An arginine on a β-strand of the target, the Veg protein from Bacillota, lay between glutamates of the antibody Fv designed against it. Every structure and binding effect described here was predicted by computation, and none was measured.

Target sequence: MGDNNILKQIKSDLDSFVGQEVKLKANQGRRKIIERQGVLESTYPKVFVVKVEGNQTPRRMSYSYADVLTETVEIEIKKNQMKIGCITV

Starting Fv: VH: QVQLVQSGAEVKKPGASVKVSCKGSGYTLTNPFLHWVRQAPGQRLEWIGEIILNVGAAKYNQKFKGRVTLTVDISASTAYMELSSLRSEDTAVYYCAREAVLEGGDSIDIWGQGTLVTVSS VL: DVVMTQSPLSLPVTPGEPASISCRSSQSLDNGFFPSYLNWYLQKPGQSPQLLIYGASNRASGVPDRFSGSGSGTDFTLKISRVEAEDVGVYYCMQDRYFPLTFGQGTKVEIK

Predicted complex (target, then binder):
Amino acid sequence: MGDNNILKQIKSDLDSFVGQEVKLKANQGRRKIIERQGVLESTYPKVFVVKVEGNQTPRRMSYSYADVLTETVEIEIKKNQMKIGCITV
Amino acid sequence: QVQLVQSGAEVKKPGASVKVSCKGSGYTLTNPFLHWVRQAPGQRLEWIGEIILNVGAAKYNQKFKGRVTLTVDISASTAYMELSSLRSEDTAVYYCAREAVLEGGDSIDIWGQGTLVTVSS
Amino acid sequence: DVVMTQSPLSLPVTPGEPASISCRSSQSLDNGFFPSYLNWYLQKPGQSPQLLIYGASNRASGVPDRFSGSGSGTDFTLKISRVEAEDVGVYYCMQDRYFPLTFGQGTKVEIK
Repeated sequence: MGDNNILKQIKSDLDSFVGQEVKLKANQGRRKIIERQGVLESTYPKVFVVKVEGNQTPRRMSYSYADVLTETVEIEIKKNQMKIGCITV
Repeated sequence: QVQLVQSGAEVKKPGASVKVSCKGSGYTLTNPFLHWVRQAPGQRLEWIGEIILNVGAAKYNQKFKGRVTLTVDISASTAYMELSSLRSEDTAVYYCAREAVLEGGDSIDIWGQGTLVTVSS
Repeated sequence: DVVMTQSPLSLPVTPGEPASISCRSSQSLDNGFFPSYLNWYLQKPGQSPQLLIYGASNRASGVPDRFSGSGSGTDFTLKISRVEAEDVGVYYCMQDRYFPLTFGQGTKVEIK
């Protein structure tokens, strides 16, 4: 499957979970992985928006579907513990 | 410090289009969400949509779907709202507004001065 | 769309007296995870709106202590402990939990 088809699949998976609570792990550099909780707020053609916990301050963050594919960000749906971007049959 | 400066007042006929600009300083450094809101005379504020400035992705109030287009020119630090097929009920002051990072969460905080668009036959 | 209903719509006050404005939403603005998605704005005559309160109860930077917000779920209140002349204008509640973002009708505060 080509990268463009994989990105479309990532978007399609996220579309079905808009409004759900999520866990995010973001790579802040080689030494630091930041895990945060939030809500998948919306999806756009190339990006999605999550409202996440900050340092006591919730923030709206955007990530590309390519960020999920490259594991620059990992997103997991809390309800079913599904990690998006791990495409299986 | 972010400031938003909008283009000047416009008078249009029904069926025409209008494009309002919103030039900012300090775009995209802390929160890239820019909103458009209008206020018709004697009416409440009405959300038109939002654009993510560093990506150009936009979301619209369905009441305007098909008539409104939000864009951004990053090199000019300027966002645009274009509203087509104008009707008399589109007469309003149009605002651009930015979210700010605040202690208790992000919220719309910084507003442009407003652009009066008058639609008359 | 979430309907936001303010009360009263007109509020004449005497300087130095308290004022209270109610806002009710047609749906809960809480998700149990973040502060309530309810914000208050003041639009002074001839000016753009300005943020007063966000997350139901947090004062924006530079907003005087006489302004306070409270409430949760569907019922929210803005209080001005001692109204001053510069507080005149129209106050709006706004919800940012659901798209489209929606505002209340406004409450016009003016000096008697």

H: and L: mark the binder's heavy and light chains, numbered sequentially rather than by an antibody scheme; unprefixed residues are the target's. The arginine, Arg60, formed salt bridges with H:Glu50 and H:Glu99 and lay against H:Phe33. CDR-H2 gathered around Tyr44, while aromatic residues of CDR-L1 covered the surface around Gly38 and Lys51.

With isoleucine in place of H:Phe33, serine in place of H:Val55, glutamine in place of H:Glu99 and tryptophan in place of H:Asp106, predicted association with the target seemed to deteriorate sharply from the start. No reliable pose emerged. H:Phe33 had rested on Val49 and Arg60, whereas H:Val55 and H:Asp106 had only grazed the target. Removing both a ring and negative charge near Arg60 was a plausible cause, though no substitution was isolated.

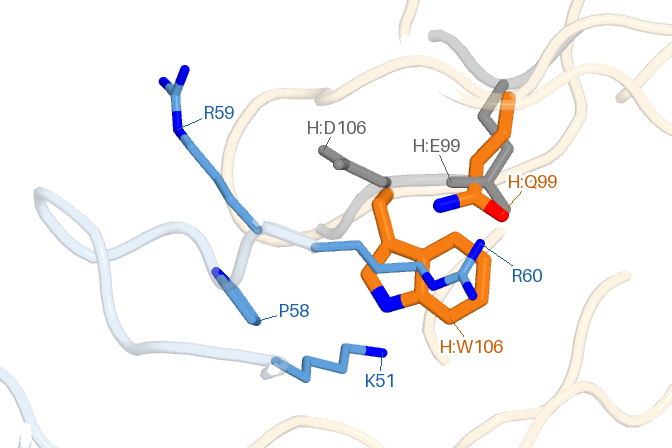
Tryptophan in place of H:Asp106 and glutamine in place of H:Glu99, laid onto the starting pose near Arg59 and Arg60, with old side chains gray, new ones orange and target residues blue. Here and below, any dashes link polar atoms that lie close in one sampled model; the description keeps to bonds found in a majority of the models.

Leucine in place of H:Ile52, phenylalanine in place of H:Ala58, valine in place of H:Lys59 and isoleucine in place of L:Phe34 were predicted to make the starting Fv a much looser binder. This mutant could not be placed with confidence either. The heavy-chain positions had bordered Tyr44, and L:Phe34 had spread across Gly38, Lys51, Val52, Glu53 and Pro58, so separate patches may have been disturbed at once.

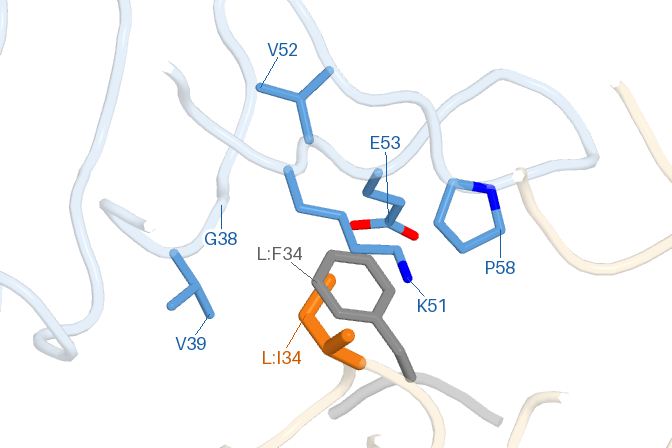
Isoleucine in place of L:Phe34, beside Gly38, Lys51, Val52, Glu53 and Pro58.

The mutant with lysine in place of H:Gly104, glutamate in place of H:Asp106 and tyrosine in place of L:Leu101 was predicted to bind more strongly, and became the current lead. In CDR-H3, H:Glu106 lay along Arg59, paired with its charge and hydrogen-bonded to the Arg60 backbone, perhaps thanks to its extra methylene. The H:Thr30 backbone also gained a hydrogen bond to Arg59. H:Lys104 and L:Tyr101 only brushed the target, but their contributions could not be separated out.

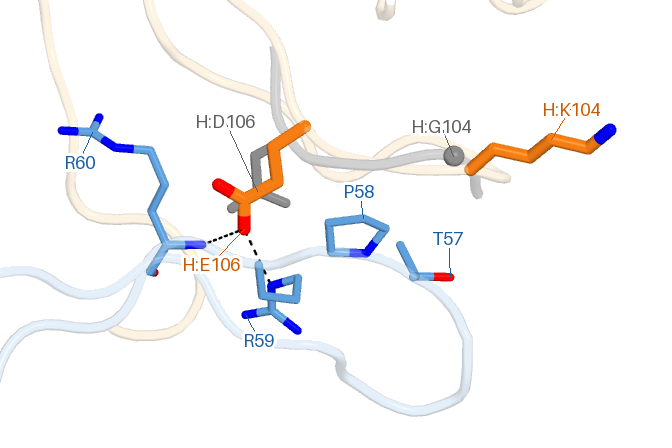
Glutamate in place of H:Asp106 and lysine in place of H:Gly104, along Thr57, Pro58, Arg59 and Arg60.

With alanine in place of H:Glu106, tyrosine in place of L:Phe33 and leucine in place of both L:Phe34 and L:Tyr101, modelled association seemed to deteriorate greatly. There was no trustworthy pose to inspect. Alanine could not have kept the salt bridge to Arg59, and the CDR-L1 substitutions may have spoiled the fit around Gly38 and Glu53.

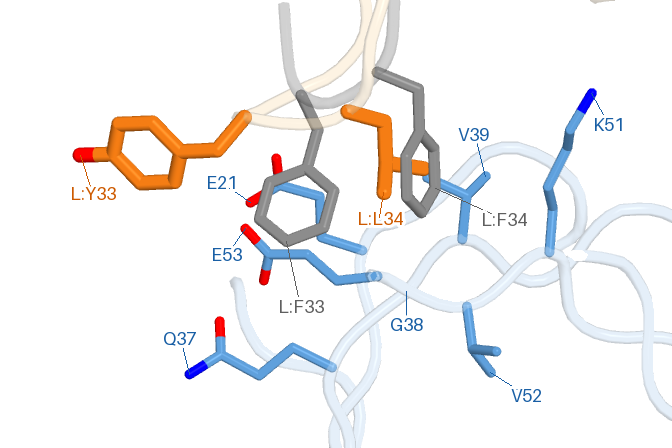
Leucine in place of L:Phe34 and tyrosine in place of L:Phe33, near Gln37, Gly38, Lys51 and Glu53.

Methionine in place of L:Asn31 made the current lead a tighter binder in the prediction, and was carried forward. The CDR-L1 asparagine had skimmed Glu21 and Val39; methionine settled against Gly19, Val39 and Glu41, while L:Tyr37 shifted from Lys51 to Glu41. A long, flexible, nonpolar side chain apparently covered strand surface that the short amide could not.

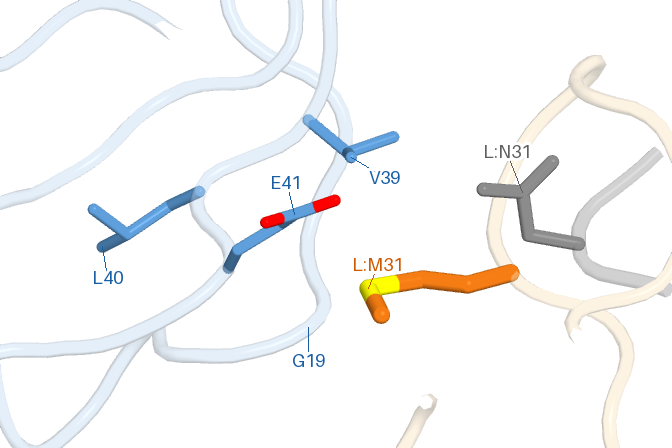
Methionine in place of L:Asn31, with Gly19, Val39, Leu40 and Glu41.

The mutant with leucine in place of L:Phe99 was expected to bind far less strongly. This CDR-L3 ring had rested on Ser42, which leucine hardly reached. Farther away, L:Phe33 left Glu21 and Gly38, and the H:Gly105 backbone lost its hydrogen bond to Thr57. The broad ring may therefore have helped to seat the whole Fv.

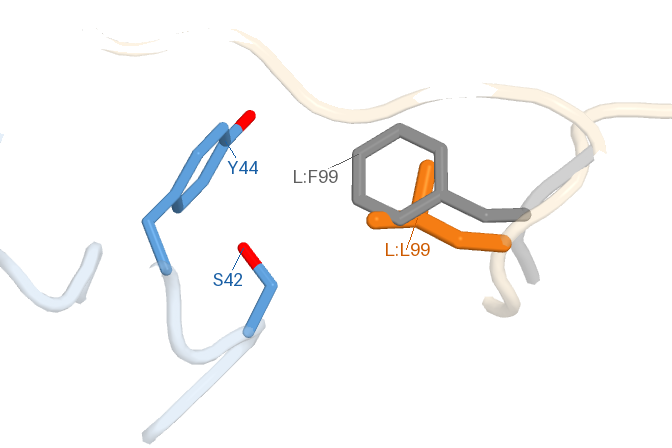
Leucine in place of L:Phe99, near Ser42 and Tyr44.

With glutamine in place of L:Met31, computed association seemed to deteriorate. Glutamine kept Val39 but gave up Gly19 and Glu41, and L:Phe33 slipped off Glu21 and Gln37. Since glutamine is about as long as methionine, the result suggested that nonpolar character mattered as well as reach.

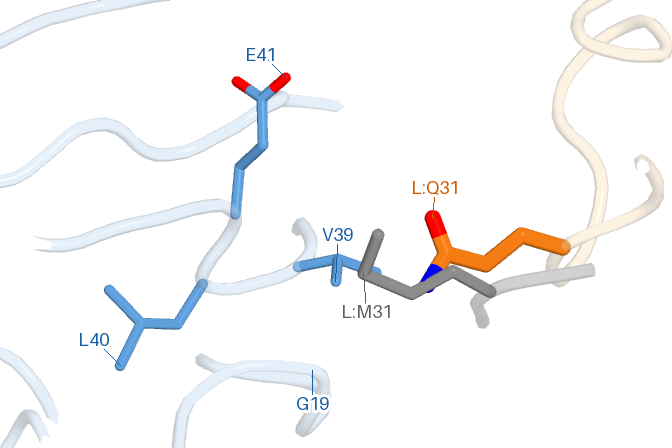
Glutamine in place of L:Met31, with Gly19, Val39, Leu40 and Glu41.

Tyrosine in place of H:Lys104 left the modelled binder neither tighter nor looser than the current lead, so lysine stayed. Both side chains merely grazed Thr57 and Pro58, as glycine had, which suggested a tolerant position at the rim of the interface.

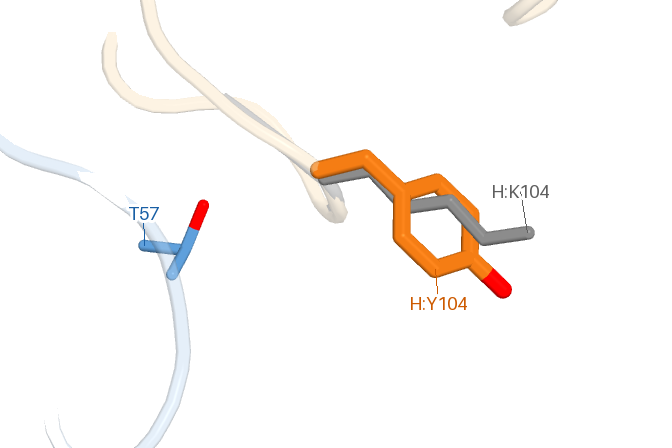
Tyrosine in place of H:Lys104, beside Thr57.

The mutant with valine in place of H:Glu50 was predicted to bind less strongly. The CDR-H2 glutamate had hydrogen-bonded to Tyr44 and paired with Arg60, whereas valine simply leaned on Tyr44. H:Glu99 also stopped packing against Arg60, and H:Glu106 lost its bond to that residue's backbone. Nonpolar contact seemed a poor exchange for a carboxylate that helped organize this polar network.

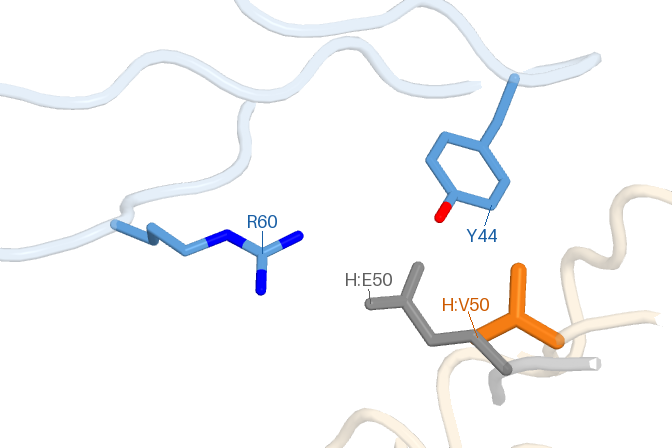
Valine in place of H:Glu50, with Tyr44 and Arg60.

With threonine in place of H:Lys104, leucine in place of L:Met31 and aspartate in place of L:Tyr37, predicted association seemed to deteriorate severely. Aspartate found a salt bridge to Lys51, but the tyrosine's packing and hydrogen bond with Glu41 were gone. Leucine held only Val39, threonine stayed peripheral, and L:Phe33 left Gln37 and Gly38. The new charge pair apparently could not offset the diminished CDR-L1 surface.

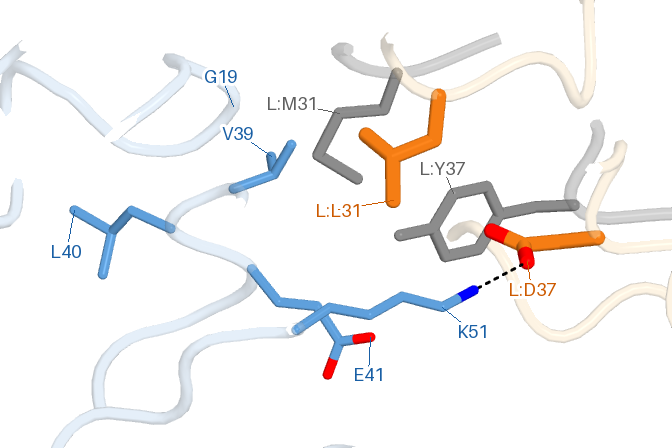
Leucine in place of L:Met31 and aspartate in place of L:Tyr37, near Val39, Glu41 and Lys51.

Serine in place of H:Asn31, isoleucine in place of H:Val101 and aspartate in place of H:Glu106 gave a binder computed to be about as tight as the current lead, which was retained. Isoleucine packed against Arg59, which valine had only brushed, and serine made no steady contact. Aspartate here kept the glutamate's contacts, so the longer acid was not essential for them. Backbone hydrogen bonds from H:Thr30 to Arg59 and H:Gly105 to Thr57 disappeared, possibly cancelling any gain.

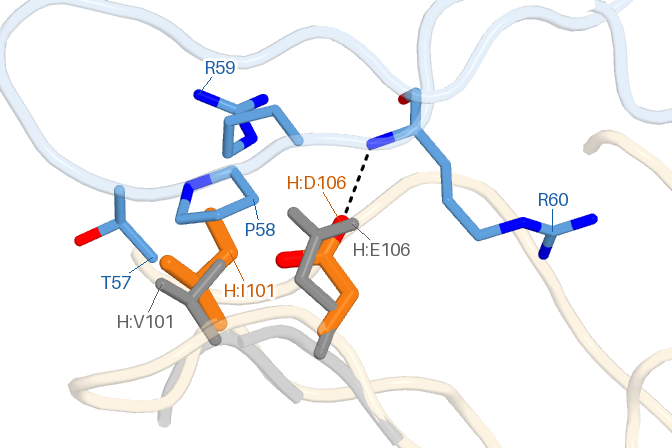
Aspartate in place of H:Glu106 and isoleucine in place of H:Val101, along Thr57, Pro58, Arg59 and Arg60.

The mutant with serine in place of H:Asn31, isoleucine in place of H:Val101, alanine in place of H:Asp109 and valine in place of L:Leu29 was expected to bind more strongly, and became the current lead. Isoleucine again met Arg59, H:Glu106 moved its packing from Arg59 to Arg60, and the H:Leu102 backbone gained a hydrogen bond to Thr57, although H:Thr30 lost its bond to Arg59. Neither H:Ala109 nor L:Val29 steadily touched the target, so any effect of theirs was presumably indirect. The contacts did not establish which substitution mattered.

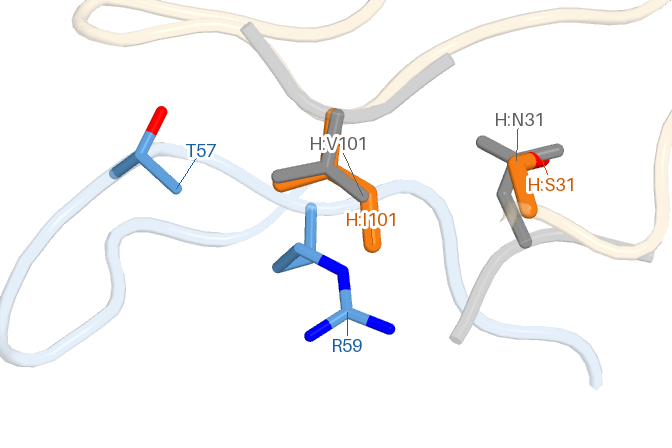
Isoleucine in place of H:Val101 and serine in place of H:Asn31, near Thr57 and Arg59.

With asparagine in place of L:Met31, modelled association seemed to deteriorate. The restored starting residue reached only Val39, and L:Tyr37 no longer packed against Glu41. Methionine's predicted advantage thus persisted in the new background.

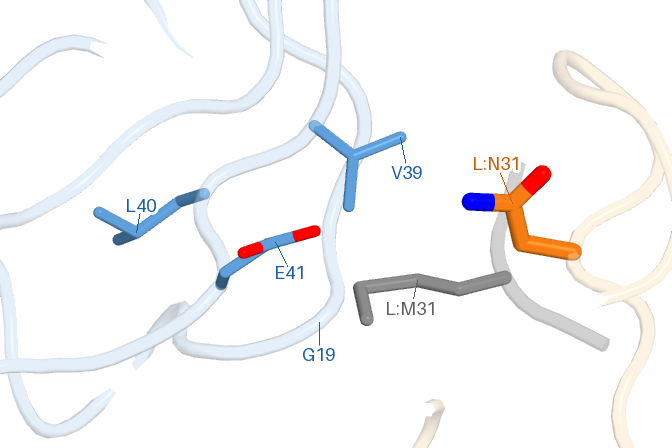
Asparagine in place of L:Met31, with Gly19, Val39, Leu40 and Glu41.

Aspartate in place of both H:Thr30 and L:Met31, glycine in place of H:Glu103 and leucine in place of L:Tyr101 were predicted to make a looser binder than the current lead. L:Asp31 scarcely met Val39, L:Tyr37 let go of Glu41, and H:Ile101 came off Arg59. The other substituted positions had little or no contact before or after. A short acid near Glu41 was a reasonable suspect, but was not tested alone.

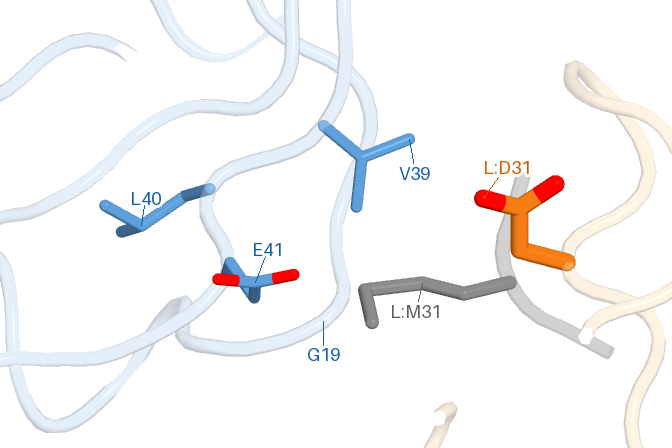
Aspartate in place of L:Met31, with Gly19, Val39, Leu40 and Glu41.

The mutant with serine in place of H:Ala57, aspartate in place of H:Gly105, arginine in place of L:Met31 and glycine in place of L:Phe34 was computed to bind far less strongly. Serine kept the contact with Tyr44, and aspartate traded a backbone bond to Thr57 for a salt bridge to Lys51. Arginine held Val39 and paired with Glu53, but sat near the like charge of Lys51. Glycine abandoned the whole patch under L:Phe34, a loss the added salt bridges probably could not repay.

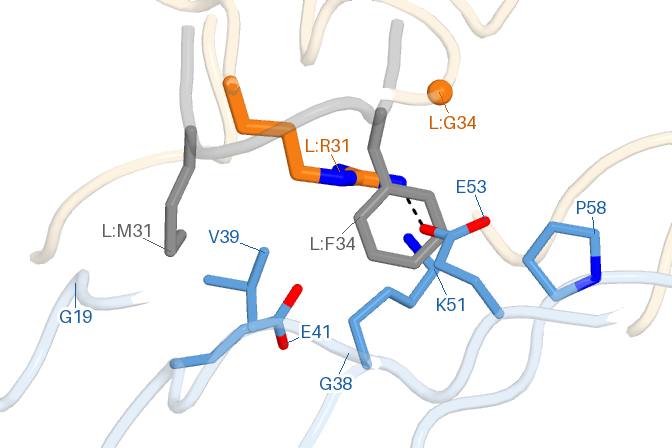
Arginine in place of L:Met31 and glycine in place of L:Phe34, near Gly38, Val39, Lys51 and Glu53.

The best design overall, predicted to bind far better than the start, carried H:Ser31, H:Ile101, H:Lys104, H:Glu106, H:Ala109, L:Val29, L:Met31 and L:Tyr101. Its interface was modelled with confidence.

Final Fv: VH: QVQLVQSGAEVKKPGASVKVSCKGSGYTLTSPFLHWVRQAPGQRLEWIGEIILNVGAAKYNQKFKGRVTLTVDISASTAYMELSSLRSEDTAVYYCAREAILEKGESIAIWGQGTLVTVSS VL: DVVMTQSPLSLPVTPGEPASISCRSSQSVDMGFFPSYLNWYLQKPGQSPQLLIYGASNRASGVPDRFSGSGSGTDFTLKISRVEAEDVGVYYCMQDRYFPYTFGQGTKVEIK

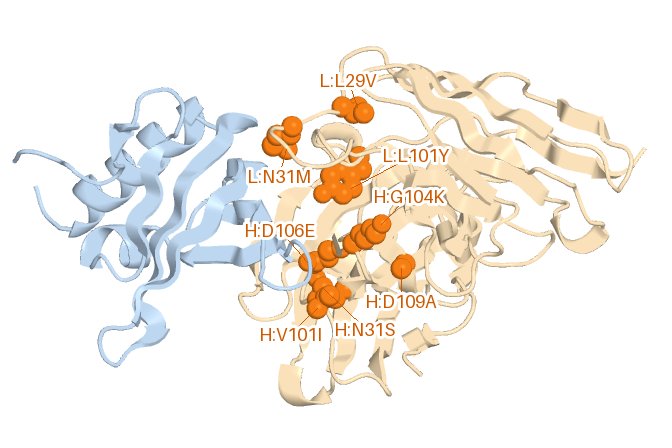
The whole final complex, with the target pale blue, the binder pale orange and side chains that differ from the start as orange spheres.

On the heavy chain, the predictions favored acids around Arg60: H:Glu50, which also bonded to Tyr44, H:Glu99 and H:Glu106, where aspartate also appeared workable. Only H:Glu50 was tested alone. H:Phe33 and H:Ile101 supplied nonpolar packing against Arg60 and Arg59 respectively, CDR-H2 surrounded Tyr44, and the CDR-H3 backbone held Thr57. H:Lys104 left room for variation.

On the light chain, they favored a long, unbranched, nonpolar side chain at L:Met31 and an aromatic ring at L:Phe99, both supported by single substitutions. Contacts and combined mutants also argued for keeping the rings of L:Phe33, L:Phe34 and L:Tyr37. The choices to avoid, by these predictions, were polar residues in place of L:Met31, removal of negative charge near Arg60, and the sacrifice of broad aromatic packing for salt bridges to Lys51 or Glu53.